The target is the acyl carrier protein of an Omnitrophica bacterium.

Target sequence: MGTKEEVVSLICEVFDVKEDEVNMDVSLYDSLGVDSTEMVELRVAINKKLGINLSQGEISNRHTPNQIIEIVEKKKSS

Starting nanobody, numbered sequentially along the chain: DVQLVESGGGLVQAGGSLGLSCAASGTLGKVISVGWYRQAPGKQREMVATSVSRDILTYADSAKGRFTISRDNAKNTVYLQMNSLKPEDTAVYYCNYLTVDENLELTDYWGQGTQVTVSS

A model of the two together, with the target as the first chain:
Amino acid sequence: MGTKEEVVSLICEVFDVKEDEVNMDVSLYDSLGVDSTEMVELRVAINKKLGINLSQGEISNRHTPNQIIEIVEKKKSS
Amino acid sequence: DVQLVESGGGLVQAGGSLGLSCAASGTLGKVISVGWYRQAPGKQREMVATSVSRDILTYADSAKGRFTISRDNAKNTVYLQMNSLKPEDTAVYYCNYLTVDENLELTDYWGQGTQVTVSS
């Protein structure tokens, strides 16, 4: 499973939404109403599931899913 | 004060099964994840299984297909069912709760550990 599929799956699971509700180019705040605590849940889920270590603030609810995927990909390859 | 009490460890023959439990008491913040880690003599503590938001389960490769993490929110208890045990599973097992507060700060809580010994 590629990084895009993994991140989208986690977004769906953490925020309890379907894949067709995920707008890849709109921020999670604007599209889904995600708050800051929910973004902490997503960051922890990404770190534990993908075995990486995103720091506080590296992703936020102002990021789009595409931006989060890029951040995760960069973290995996560094 | 938050206290984690692990139980269920012991001596078991290879191929056997054990169920671990970890009961949390006290005032916890919002629980983001629960998990089980282990440390064998001379080795670093390693993740065995974690659960984020109940539905996001992650297992170490050595545990996949044999171990199952679960939780009972009514009892504030997390479980690890370990089947098909091998001598390599011998370690002290620790439960972990990860919480977040209103300032978005994370806190790890750890149990004291329970010994699991798997004889050949």

All structures and effects described here come from computation, and none has been measured in an experiment.

## Design 1

Q: What happens when the starting nanobody takes L57F in CDR2, with L104N and L106F in CDR3?

A: It is far less likely to bind, by the model, so the starting design remains the current lead. Originally, binder L57 makes a backbone hydrogen bond to target K49, L104 rests against target S36 and V40, and L106 grazes target V40, R43 and V44. The variant cannot be placed reliably, so its contacts offer no explanation.

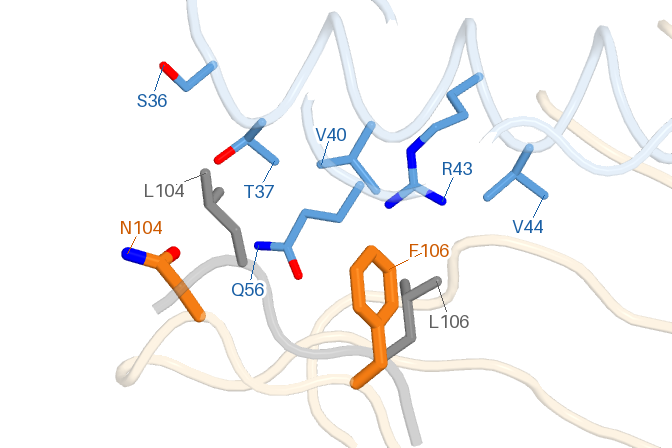
L106F and L104N, laid onto the earlier pose near target S36, T37, V40, R43, V44 and Q56, with old side chains gray, new ones orange and target residues blue. The close-ups each come from a single predicted structure, whose polar contacts are dashed; only those that persist from model to model count as bonds in the text.

## Design 2

Q: What does V100M do in CDR3?

A: It is expected to enhance affinity, and this design becomes the current lead. Binder V100 packs against target V40, whereas the longer, flexible methionine reaches both T37 and V40. That wider coverage probably helps, although packing also shifts elsewhere: binder V52 and L106 gain contacts, while K30, I32 and T50 lose some.

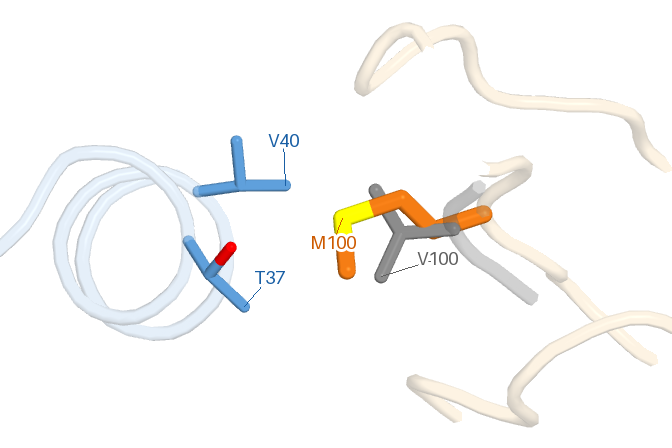
V100M beside target T37 and V40.

## Design 3

Q: How does L57W in CDR2 fare?

A: Computed binding goes down, and L57 stays. Leucine and tryptophan both make the backbone hydrogen bond to target K49, and binder L104 gains packing against target V40. The large ring finds no new partner, but the contacts do not explain the decline.

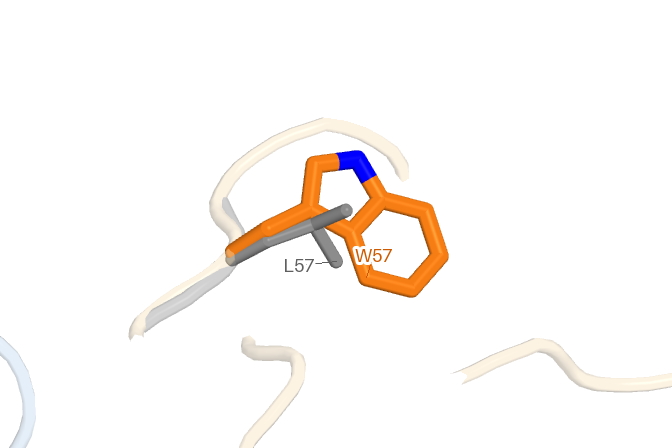
L57W, with no target residue near enough to draw.

## Design 4

Q: What if CDR2 receives V52L, I56R and L57M together?

A: The model makes this design much less likely to bind, and it is set aside. In the current lead, binder V52 lies against target V44, A45 and K48, I56 against target E13 and V14, and L57 hydrogen-bonds to target K49. The variant has no dependable pose, and no single replacement can be blamed.

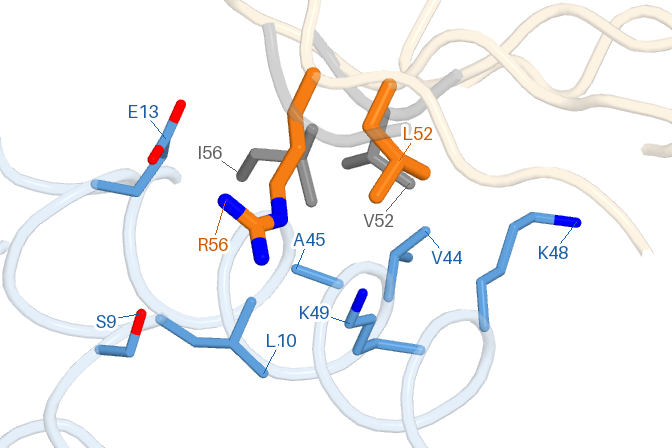
I56R and V52L among target S9, L10, E13, V44, A45, K48 and K49.

## Design 5

Q: What follows from T50V and L57R in CDR2, plus L106Y in CDR3?

A: The nanobody is predicted to bind far more weakly, so the current lead stands. Binder Y106 keeps leucine's contact with target V40, reaches R43 and Q56, and hydrogen-bonds to R43. Binder position 50 still only brushes target K48, and R57 keeps the backbone bond to target K49. Placing arginine near that lysine may cost something through charge repulsion, but the contacts themselves do not account for the drop.

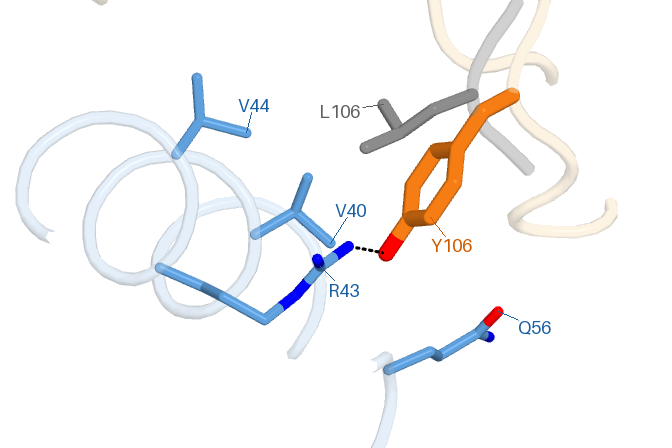
L106Y with target V40, R43, V44 and Q56.

## Design 6

Q: How does the complex respond to N103Y in CDR3?

A: Computed binding is essentially unchanged, and the replacement is not kept. Binder N103 has no lasting contact with the target, and tyrosine only skims target Q56. This position seems to lie at the margin of the interface.

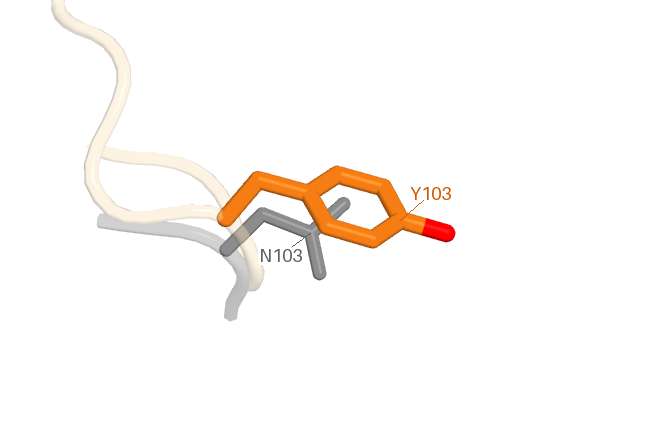
N103Y, with no target residue within drawing range.

## Design 7

Q: What is the effect of I32F in CDR1?

A: Binding becomes far less likely, by the model, and I32 is retained. This binder isoleucine sits against V44 on a target helix, while the phenylalanine variant yields no trustworthy pose. A plausible reading is that the space suits a compact aliphatic side chain and cannot take a rigid ring.

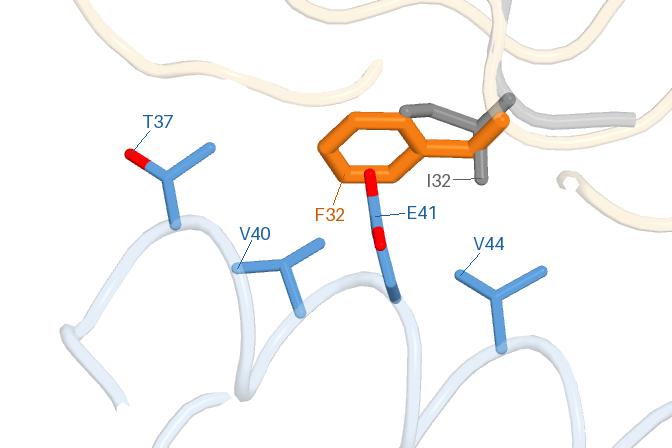
I32F near target T37, V40, E41 and V44.

## Design 8

Q: What comes of T50L in CDR2?

A: It is predicted to stabilize the complex, and it joins V100M in the current lead. Binder T50 hardly reaches target K48, but leucine packs against it, probably using the hydrocarbon stretch below the lysine's charged tip. Nearby, binder S53 gains a hydrogen bond to target E41, and I56 trades target V14 for L10.

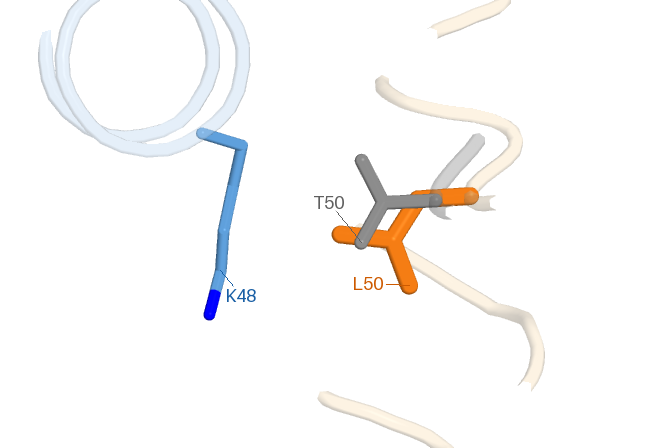
T50L next to target K48.

## Design 9

Q: Where do V52D and S53G in CDR2, with L106F in CDR3, take the design?

A: They are expected to reduce affinity sharply, and none is kept. The nanobody adopts a different pose. Binder position 52 leaves target V44, A45 and K48 for H63, position 53 loses its hydrogen bond to target E41, and position 106 moves from target V40 to S36, M39, S60 and N61. A charged aspartate may be unwelcome on valine's largely nonpolar patch, though it is not tested alone.

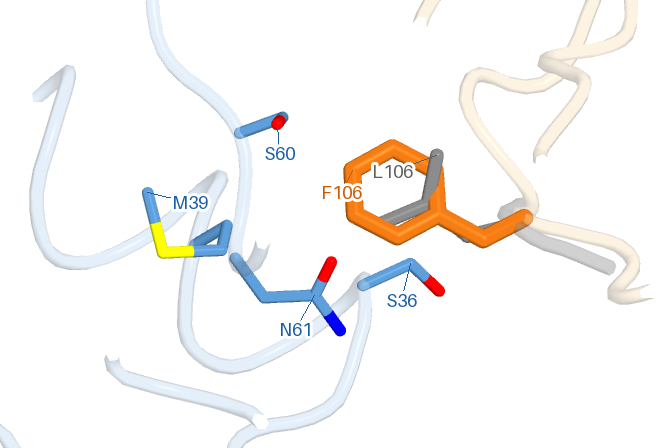
L106F near target S36, M39, S60 and N61, with the old binder laid onto the new pose.

## Design 10

Q: How does S33R in CDR1 turn out?

A: By the model, it leaves the nanobody much less likely to bind, so S33 stays. The small binder serine lightly touches target V44 and K48, and no reliable pose emerges with arginine. Crowding, or repulsion from target K48, could be responsible.

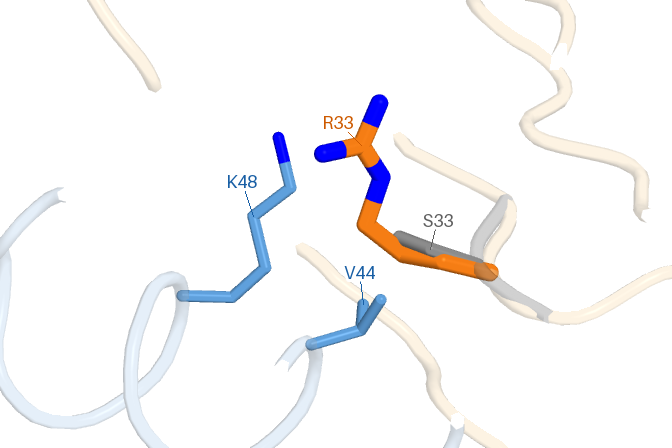
S33R, laid onto the earlier pose beside target V44 and K48.

## Design 11

Q: What about L50R and S53M in CDR2, combined with L104F in CDR3?

A: Computed binding falls steeply, and the current lead is unchanged. Beforehand, binder L50 packs against target K48, S53 hydrogen-bonds to target E41, and L104 covers target S36, T37 and V40. The variant's placement is uncertain. Arginine facing a lysine is a reasonable suspect, but the replacements cannot be separated.

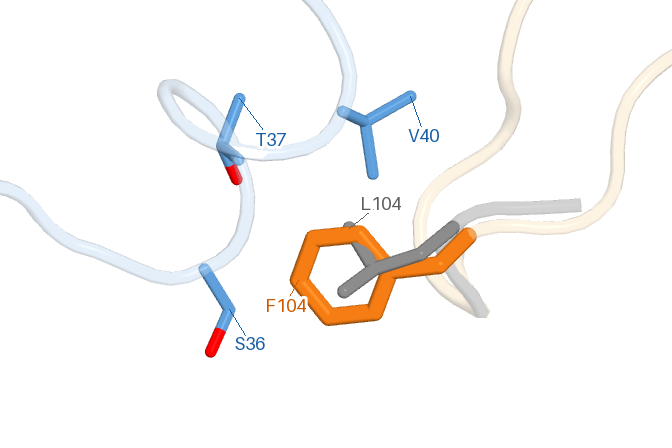
L104F, laid onto the earlier pose by target S36, T37 and V40.

## Design 12

Q: What results from V52L and R54K in CDR2, together with L104Y in CDR3?

A: This design is predicted to bind more tightly and becomes the current lead. Binder R54 only grazes target E13 and D16, whereas K54 packs against target V14, hydrogen-bonds to its backbone and forms a salt bridge with target E41. Binder L52 keeps target A45 and K48 but gives up V44, and Y104 covers target S36, T37 and V40 as leucine does.

The lysine's new bonds are an attractive explanation, but the credit belongs to the set. V52L also appears in design 4, a reminder that a group's outcome says little about each member.

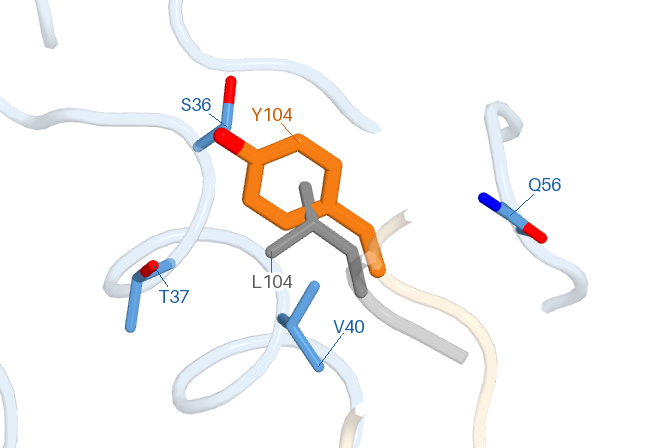
L104Y with target S36, T37, V40 and Q56.

## Design 13

Q: How do S53K and L57D in CDR2, plus L98I in CDR3, compare with the current lead?

A: They are predicted to destabilize the complex greatly and are dropped. Binder K53 adds a salt bridge to target E41, but D57 loses the backbone bond to target K49, and I98 only brushes target V44, where leucine packs. Binder L52, K54 and Y104 also lose some packing. Together these losses appear to outweigh the new charge pair.

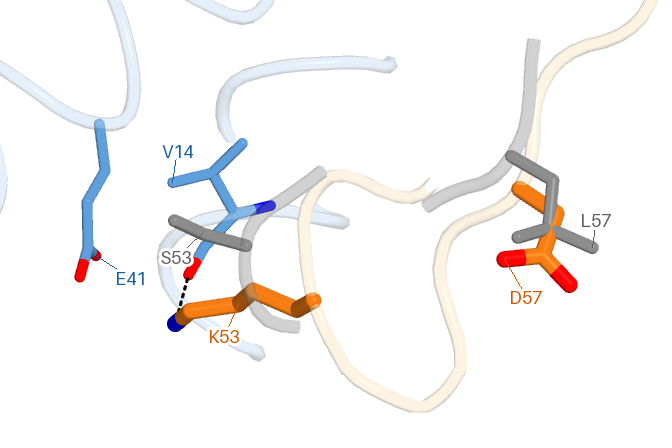
S53K and L57D, shown with target V14 and E41.

## Design 14

Q: What does I56N change in CDR2?

A: It is expected to reduce affinity, so I56 remains. The binder isoleucine lies against target E13 and V14, while asparagine instead hydrogen-bonds to target E13 and K49. Packing also thins at binder L52, K54 and L106. Hydrogen bonds must compete with water and may not repay the lost nonpolar contact.

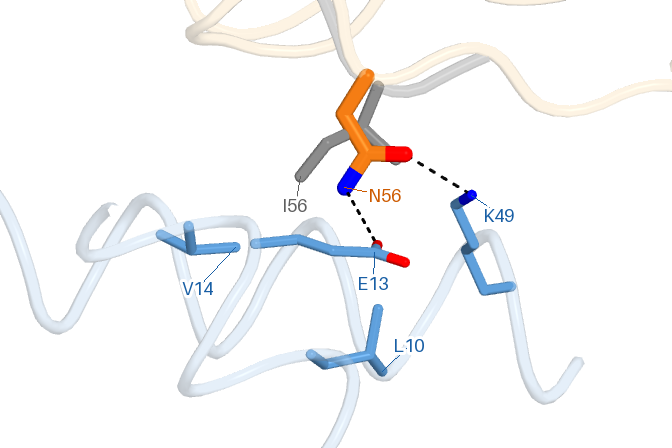
I56N among target L10, E13, V14 and K49.

## Design 15

Q: What happens with K54L in CDR2?

A: The design is predicted to bind more weakly, and K54 is kept. Leucine still touches target V14 but can form neither the hydrogen bond to its backbone nor the salt bridge to target E41. This suggests that the lysine's charged tip matters. Since the earlier arginine makes neither bond, geometry probably counts as well as charge.

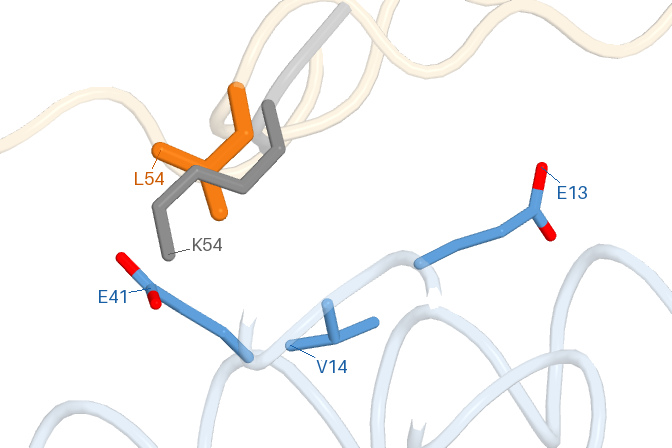
K54L near target E13, V14 and E41.

## Design 16

Q: How does M100A in CDR3 fare?

A: Computed binding goes down, and M100 stays. The binder methionine spans target T37 and V40, whereas alanine scarcely reaches V40. Both valine and alanine fare worse than methionine, which points to the value of reach at this position.

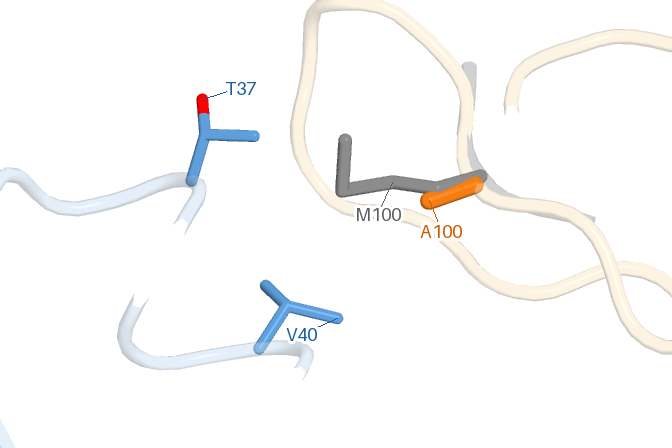
M100A beside target T37 and V40.

## What the predictions favor

The best design overall is design 12, which carries T50L, V52L, R54K, V100M and L104Y. It is predicted to bind far more tightly than the starting nanobody, and its interface is modelled with confidence.

Final sequence: DVQLVESGGGLVQAGGSLGLSCAASGTLGKVISVGWYRQAPGKQREMVALSLSKDILTYADSAKGRFTISRDNAKNTVYLQMNSLKPEDTAVYYCNYLTMDENYELTDYWGQGTQVTVSS

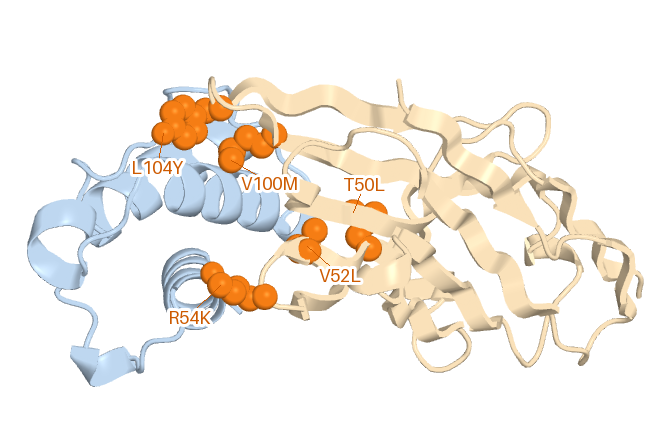
The final complex, with the target pale blue, the binder pale orange and side chains that differ from the start as orange spheres.

The predictions favor a mostly nonpolar surface along the target helix from S36 to K49. On the binder, this means a long methionine at 100 and, in the best design, tyrosine at 104 over target T37 and V40. Aliphatic binder residues complete the surface: L106 on target V40, I32 and L98 on V44, and L50 and L52 on K48. Binder I56 adds packing against target E13 and V14.

Polar contacts accompany this packing. Binder K30 and K54 form salt bridges with target E41, K54 also bonds to the backbone of target V14, framework Y37 hydrogen-bonds to target K48, and L57 makes a backbone bond to target K49.

Single replacements argue against bulky aromatics at binder 32 and 57, arginine at 33, leucine at 54, asparagine at 56 and a short side chain at 100. New charges at binder 50, 52, 53 and 57 also look unfavorable, though they appear only in combinations. Overall, the predictions favor keeping close packing intact over trading it for extra polar bonds.